Student: The target is the biotin carboxyl carrier protein of acetyl-CoA carboxylase, from Hyphomicrobiales.
Target sequence: PCLSRPGRRSRGDGPRSRPGPGAAPERGKTHPGAVPSPMVGTAYLRPSPEAKAFVEVGSRVEVGDKLLLIEAMKTFNEIVAPRAGTVAAIFVEDGQPVEYGEALIVIE
Starting binder sequence: PSDAEIIREPRRRSRELVREGDRVIDRLYAAGVSKGAVEAEAQRLNREIIREMQEFEARLRAMQ

This is the structural model for those sequences.
């Protein structure tokens, strides 16, 4: 129950990942910060159904931080940040099928 | 060639490799191979497929 940090705005669940529409990355566009899927599989944003997501829009990440999992052949592949930055967009949800090269997350 | 045409072959290849890997994994379980050994092999196949996809895409780009 006390998983949120003190002094944070964790008591509100309003949409806070909404930058201005013209600034938000779109899935159908090529983005230099896009992290593509390395193979076909199924995406998961968290290590288990009860866990918090590895990252959210607005999260600060460093090289090597876990972003999500791609499941293939009944096992999970960790997708990690290839660069430091802030998560600008997340294009996938838990259980979503993805193709090779499909943009998953944008880091800026 | 369009971006959609360029990505079609790597996507087809990725599906082929994963489907083949699934068959290998299914056969190992059916043969009674231990869960830990099958999981280790699955991880190895996943890494190998990822590397093979990088090489495949590099070859396709070199043909352009």
């Amino acid at each position: 129950p006390c998983l949120s940090r003190p002094g944070r705005r964790s008591r509100g669940d309003g949409p806070r990942s909404r930058p201005g529409p013209g600034a938000a990355p779109e899935r159908g566009k090529t983005h230099p910060g896009a992290v593509p899927s390395p193979m076909v599989g199924t995406a998961y944003l968290r290590p288990s159904p009860e866990a918090k997501a590895f990252v959210e829009v607005g999260s600060r990440v460093e090289v090597g931080d876990k972003l999500l999992l791609i499941e293939a052949m009944k096992t999970f592949n960790e997708i990690v940040a290839p660069r430091a930055g802030t998560v600008a967009a997340i294009f996938v949800e838990d259980g979503q099928p993805v193709e090779y090269g499909e943009a998953l997350i944008v880091i800026e | 060639p369009s971006d959609a045409e360029i990505i079609r072959e790597p996507r087809r290849r990725s599906r082929e490799l994963v489907r083949e890997g699934d068959r290998v994994i299914d056969r190992l379980y059916a043969a009674g191979v231990s869960k830990g050994a099958v999981e280790a092999e699955a991880q190895r196949l996943n890494r190998e497929i990822i590397r093979e996809m990088q090489e495949f895409e590099a070859r396709l780009r070199a043909m352009q």
The structures and binding effects discussed here are all computed, not measured, and may be wrong.

Student: The starting binder is the first template, meaning the best design so far. Explain what N46Q, on the binder's second helix, does to its binding.

Tutor: It is predicted to leave binding about unchanged, so the template stays as it is. The template's Asn46 packs against the target's Met39, Met73 and Asn77, and its side chain hydrogen-bonds to Asn77 and to the backbone of Ala72. Gln46 keeps the two methionines and the Ala72 bond, but exchanges the Asn77 contacts for a bond to the backbone of Thr75. Both side chains are polar amides, which probably explains the near tie.

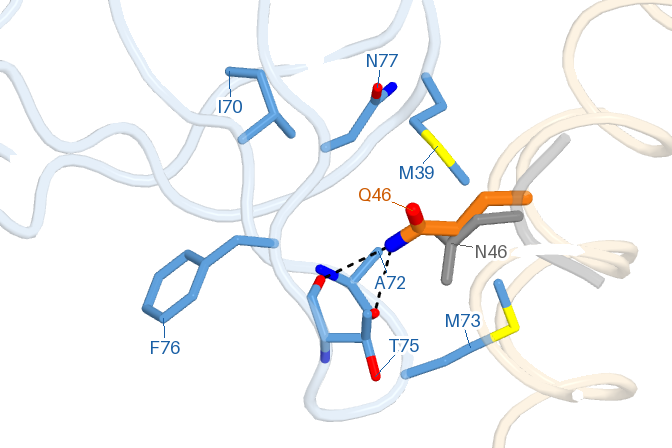
N46Q in close-up, with the old side chain in gray, the new one in orange and target residues including Met39, Ala72, Met73 and Asn77 in blue. Throughout, dashed lines are the polar contacts of just the one model drawn; a bond that most other predictions lack is treated as absent in the text.

Student: Is L45I, also on the second helix, bad news for the binding of the binder?

Tutor: Yes, the prediction is bad news: this mutant ranks below the template, which is kept. Leu45 packs on the target's Met73, and so does Ile45. Both are greasy side chains of the same size, so the contacts don't account for the loss.

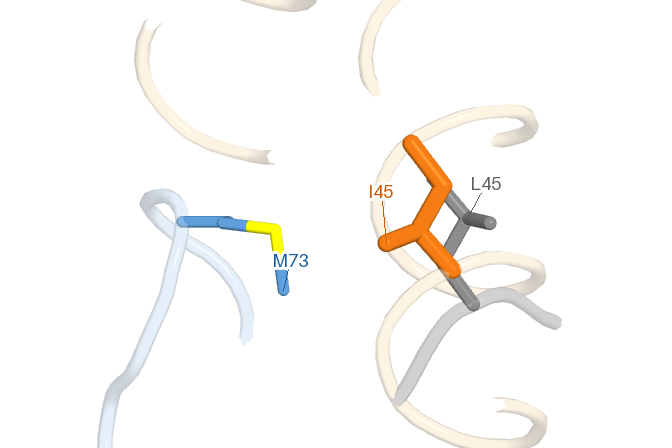
L45I in close-up, with the target's Met73.

Student: Does the R11A mutant, changed on the first helix, gain or lose affinity for the target compared with the template?

Tutor: It loses affinity, and by a large margin in the prediction, so Arg11 stays. Arg11 lies against the target's Glu99 and Tyr100, and its side chain hydrogen-bonds to the backbone of Tyr100. Ala11 has only slight contact with those two residues and no such bond, and the binder's Ile7 also comes away from Tyr100. A likely reason is that alanine is too small and nonpolar to replace what arginine does here.

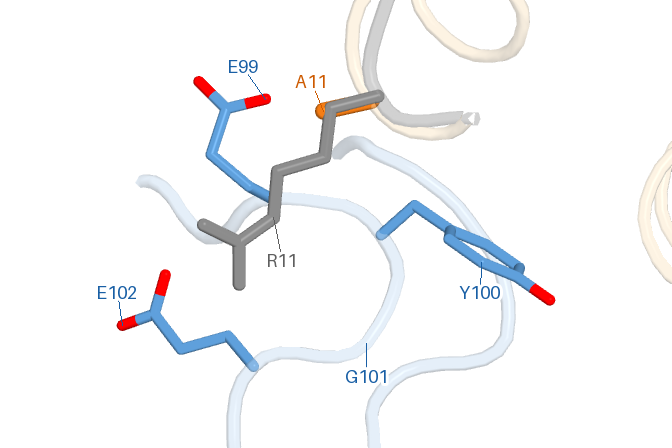
R11A in close-up, with the target's Glu99, Tyr100, Gly101 and Glu102.

Student: Would the G21M mutant, also changed on the first helix, bind the target less well than the template?

Tutor: Yes, much less well, according to the prediction, and the template keeps its glycine. Gly21 only grazes the target's Met73. With Met21, the model finds no binding arrangement it can trust, so there are no new contacts to read. Perhaps the larger side chain has no room here.

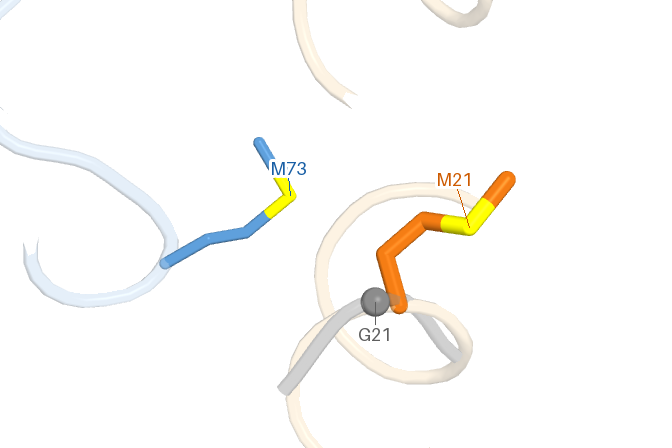
G21M in close-up, with the target's Met73.

Student: A colleague thinks the A42V mutant, changed on the second helix, binds the target more poorly than the template. Is that true?

Tutor: Your colleague is right as far as the prediction goes, and the drop is large. The template is kept. Ala42 sits lightly near the target's Met73 and Thr75. Val42 packs more fully on Thr75, yet the binder's Asn46 loses its hydrogen bond to the backbone of Ala72. The added bulk may be disturbing its surroundings.

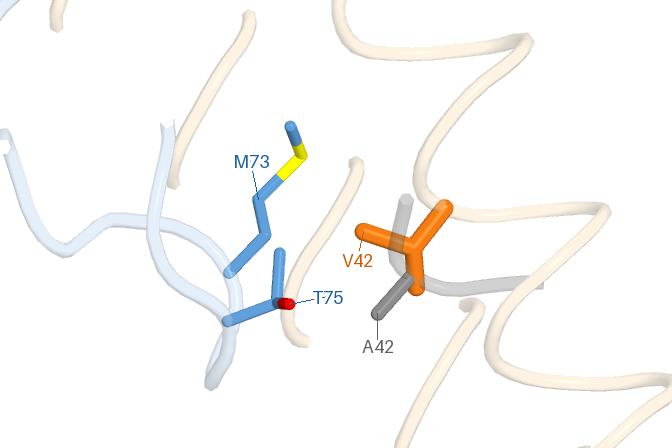
A42V in close-up, with the target's Met73 and Thr75.

Student: Back to position 11. Explain what R11Y does to binding.

Tutor: It is predicted to impair binding severely, so arginine remains in the template. Arg11's packing on Glu99 and Tyr100 of the target, and its bond to the Tyr100 backbone, have no dependable replacement, because the model is unsure how this mutant would dock at all. Tyrosine is large and can hydrogen-bond, but it lacks arginine's positive charge, which plausibly matters beside the acidic Glu99.

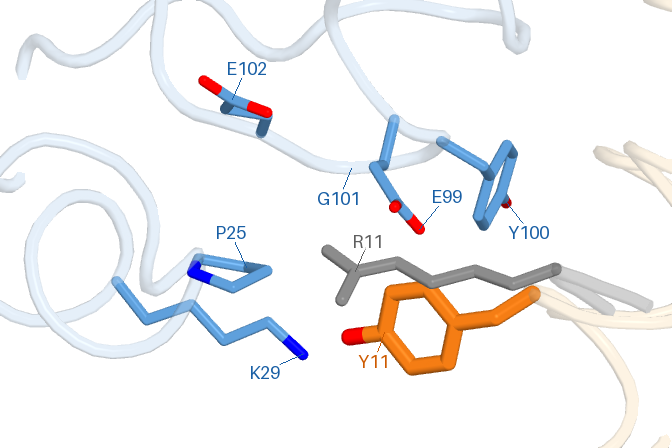
R11Y in close-up, with target residues including Glu99, Tyr100 and Glu102.

Student: Is R11F bad news as well, or does a purely hydrophobic ring suit that spot?

Tutor: It is bad news again, with a large predicted loss, and the template doesn't change. Phe11 could in principle stack on the target's Tyr100, but no reliable pose emerges to show it doing so. Like tyrosine, it brings no positive charge to the neighborhood of Glu99, and that may be the problem.

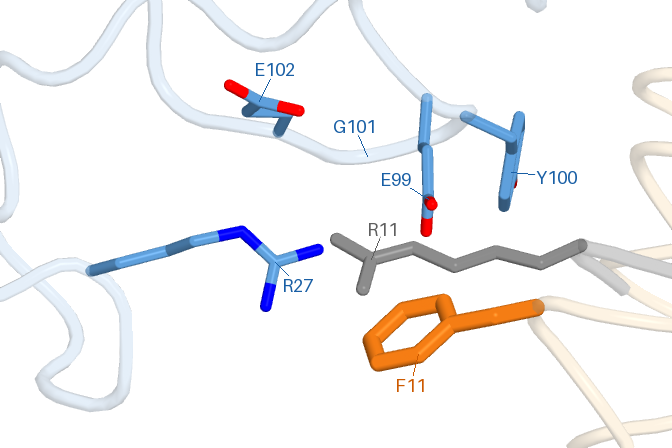
R11F in close-up, with target residues including Arg27, Glu99 and Tyr100.

Student: And the R11T mutant: does it gain or lose affinity compared with the template?

Tutor: It loses affinity, once more by a wide predicted margin, and Arg11 is retained. Thr11 is polar, but it is short and uncharged. The model gives no docking worth reading, so what became of the Glu99 and Tyr100 contacts can't be said. The result fits the idea that polarity alone can't stand in for arginine.

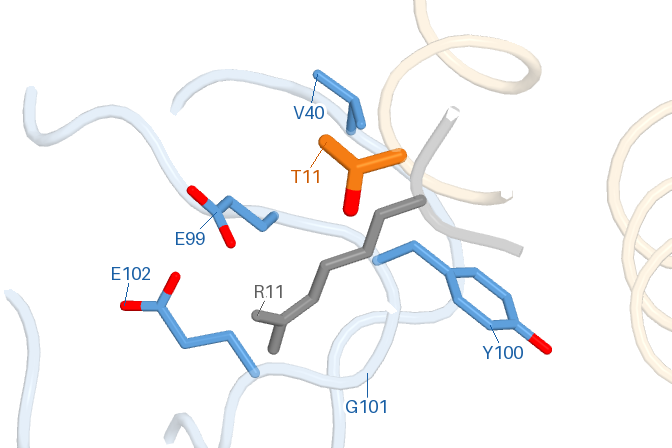
R11T in close-up, with target residues including Val40, Glu99 and Tyr100.

Student: Would the S14I mutant, one turn further along the first helix, bind less well than the template?

Tutor: Yes, far less well by prediction, so Ser14 stays. Its side chain hydrogen-bonds to the backbone of the target's Val40, and it also packs on Val40 and Tyr100. Isoleucine's side chain can't hydrogen-bond, which probably hurts. The prediction offers no believable pose for this mutant, so its own contacts remain unknown.

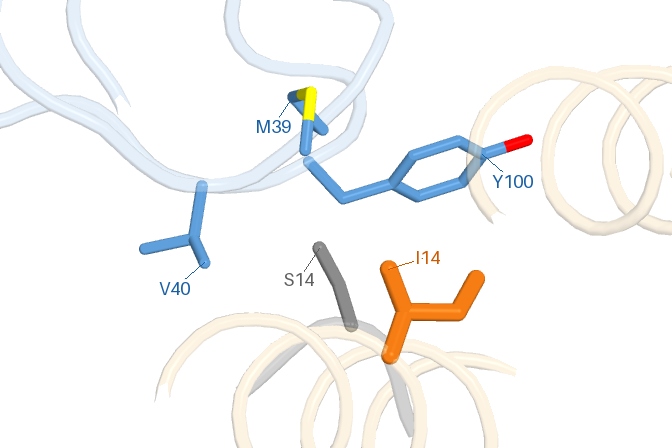
S14I in close-up, laid onto the earlier design's pose, with the target's Met39, Val40 and Tyr100.

Student: My colleague expects the A42K mutant to bind more poorly than the template. Do you agree?

Tutor: The prediction does: binding is weaker, though the loss is smaller than with valine at this position. The template keeps Ala42. Lys42 touches the target's Met73, Lys74 and Thr75 only lightly, so the longer side chain earns little. As with valine, size may be the difficulty.

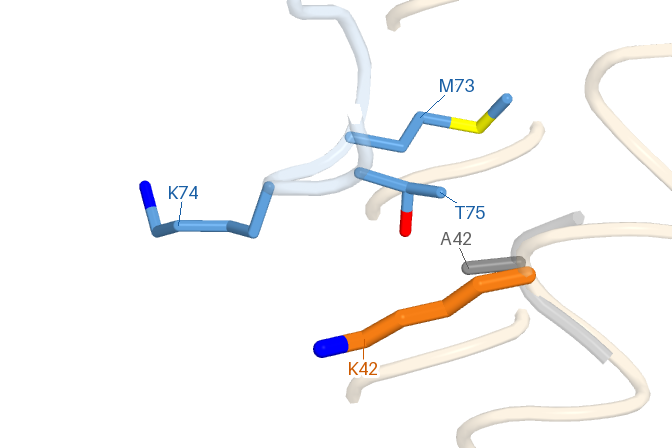
A42K in close-up, with the target's Met73, Lys74 and Thr75.

Student: Explain what V18Q, on the first helix, does to binding.

Tutor: It is expected to impair binding, and the template holds. Val18 packs on the target's Val40, whereas Gln18 makes only faint contact with Val40, Ala72 and Met73. Nearby, the binder's Ile7 and Arg11 lose their packing on Tyr100, and Ser14 loses its bond to the Val40 backbone. Ile25 does gain Met73. A polar side chain probably suits this greasy patch poorly.

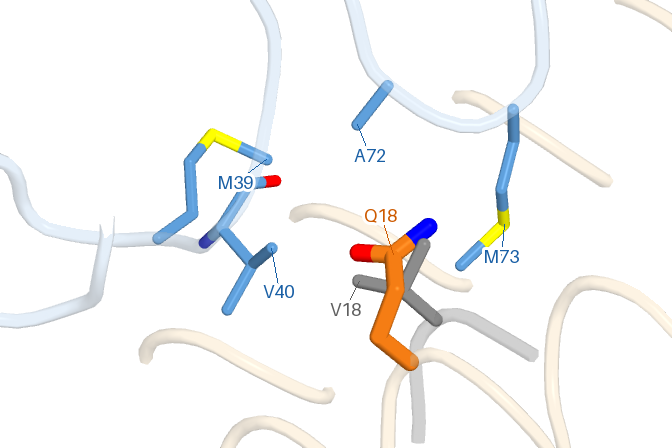
V18Q in close-up, with the target's Met39, Val40, Ala72 and Met73.

Student: Is A42G, which trims that alanine to nothing, bad news for the binder?

Tutor: Neither bad nor good: predicted binding is about the same, and the template keeps alanine. Gly42 brushes the target's Met73 and Thr75 much as Ala42 does, while the binder's Ile25 and Tyr29 pick up packing on Lys74. Both residues are small, which fits the idea that this position tolerates little bulk.

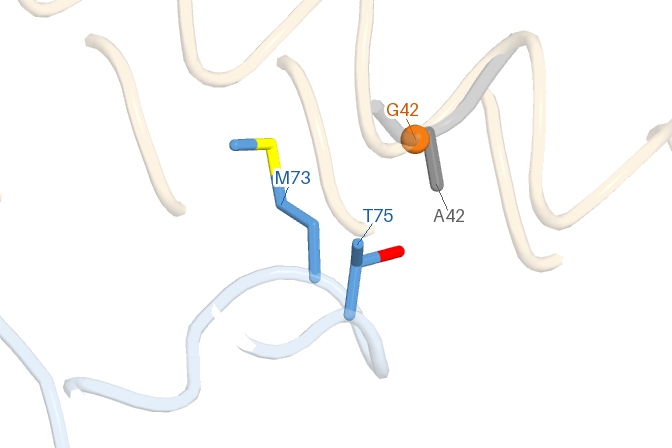
A42G in close-up, with the target's Met73 and Thr75.

Student: Next door, does the Q43M mutant gain or lose affinity?

Tutor: Neither; affinity is predicted to be roughly conserved, and Gln43 stays in the template. Gln43 packs on the target's Thr75, and its side chain hydrogen-bonds to the backbone of Phe76. Met43 keeps the packing but not the bond. Methionine's greater hydrophobicity may make up for that.

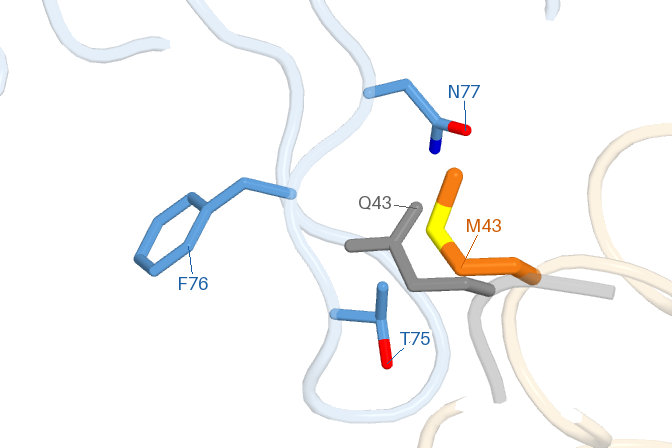
Q43M in close-up, with the target's Thr75, Phe76 and Asn77.

Student: Position 14 again: would the S14N mutant bind less well than the template?

Tutor: No, it is predicted to bind better, so Asn14 is carried forward into a new template. Like Ser14, it packs on the target's Tyr100 and hydrogen-bonds through its side chain to the Val40 backbone, but it packs on Met39 instead of Val40. Elsewhere, the binder's Ile7 loses Tyr100 and Asn46 loses its bond to the Ala72 backbone. A larger side chain that is still polar seems to suit the spot.

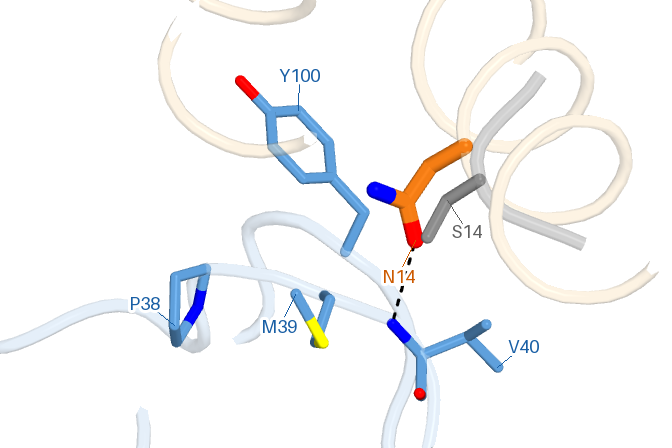
S14N in close-up, with the target's Pro38, Met39, Val40 and Tyr100.

Student: With Asn14 in place, my colleague says the D22Y mutant, changed on the first helix, binds more poorly than the template. Is that so?

Tutor: Not by the prediction, which makes the two comparable; the template keeps Asp22. Asp22 packs on the target's Met73, and Tyr22 does too, adding a side-chain hydrogen bond to the Met73 backbone. Against that, the binder's Asp26 loses its salt bridge with Lys74. Gains and losses may simply offset each other.

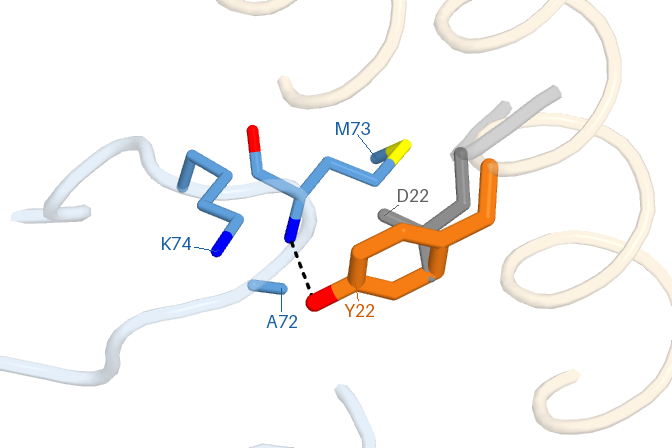
D22Y in close-up, with the target's Ala72, Met73 and Lys74.

Student: Explain what N46K does to the binding of the binder.

Tutor: It is predicted to enhance binding, and Lys46 joins Asn14 in the template. Asn46 packs on the target's Met39, Met73 and Asn77 and bonds to Asn77. Lys46 keeps all of that, adds packing on Ala72, and hydrogen-bonds to Thr75 and to the backbones of Ala72 and Thr75. The longer polar side chain probably reaches more partners.

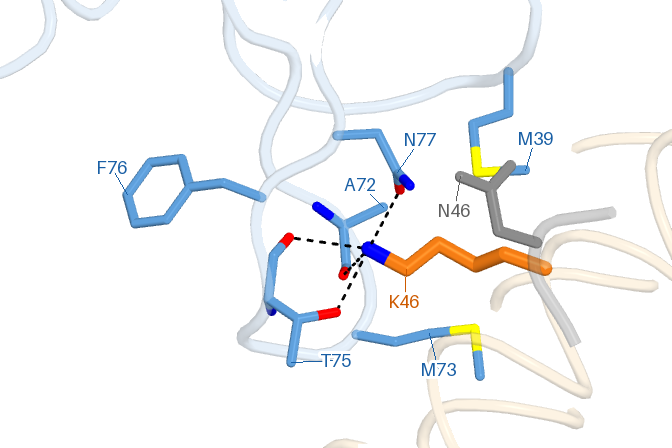
N46K in close-up, with target residues including Met39, Ala72, Met73, Thr75 and Asn77.

Student: Is P10L, near the start of the first helix, bad news for the binder?

Tutor: No, the prediction is good news, and Leu10 is carried forward too. Both Pro10 and Leu10 pack on the target's Tyr100. Meanwhile the binder's Lys46 loses its packing on Asn77, and Glu57 loses its packing on Tyr100. The listed contacts therefore don't explain the gain.

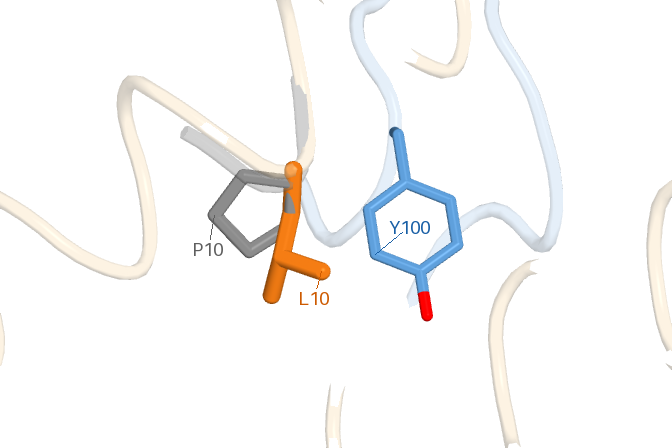
P10L in close-up, with the target's Tyr100.

Student: Which design stands as the best overall?

Tutor: The last template, which combines S14N, N46K and P10L. It is predicted to bind far more strongly than the starting binder.
Final binder sequence: PSDAEIIRELRRRNRELVREGDRVIDRLYAAGVSKGAVEAEAQRLKREIIREMQEFEARLRAMQ

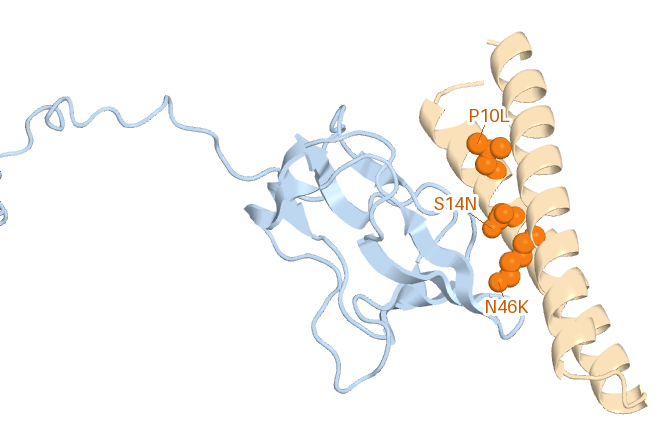
The whole final complex, with the target in pale blue, the binder in pale orange and the side chains that differ from the start as orange spheres.

Student: What does this target want from a binder, then?

Tutor: The predictions favor an arginine at binder position 11, beside the target's Glu99 and Tyr100; alanine, threonine, phenylalanine and tyrosine all fare far worse there. Position 14 favors a polar side chain that can bond to the Val40 backbone, with asparagine ahead of serine and isoleucine to be avoided. Position 46 favors a polar side chain with reach: lysine does best, while glutamine only matches asparagine.

Around the target's Met39, Val40 and Met73, hydrophobic side chains look right. Keep valine rather than glutamine at position 18, and leucine rather than isoleucine at 45, though the reason for the latter is unclear. Leucine beats proline at position 10, also without a clear cause. Keep position 42 small, as alanine or glycine, and avoid methionine in place of Gly21. Positions 22 and 43 seem more forgiving, each tolerating the one swap tried.

Binder residues Arg15, Asp26, Ile49, Ile50 and Met53 also touch the target in the final model, through salt bridges to Glu99 and Lys74 for the first two and hydrophobic packing for the rest. None of them was varied, so their importance remains a guess.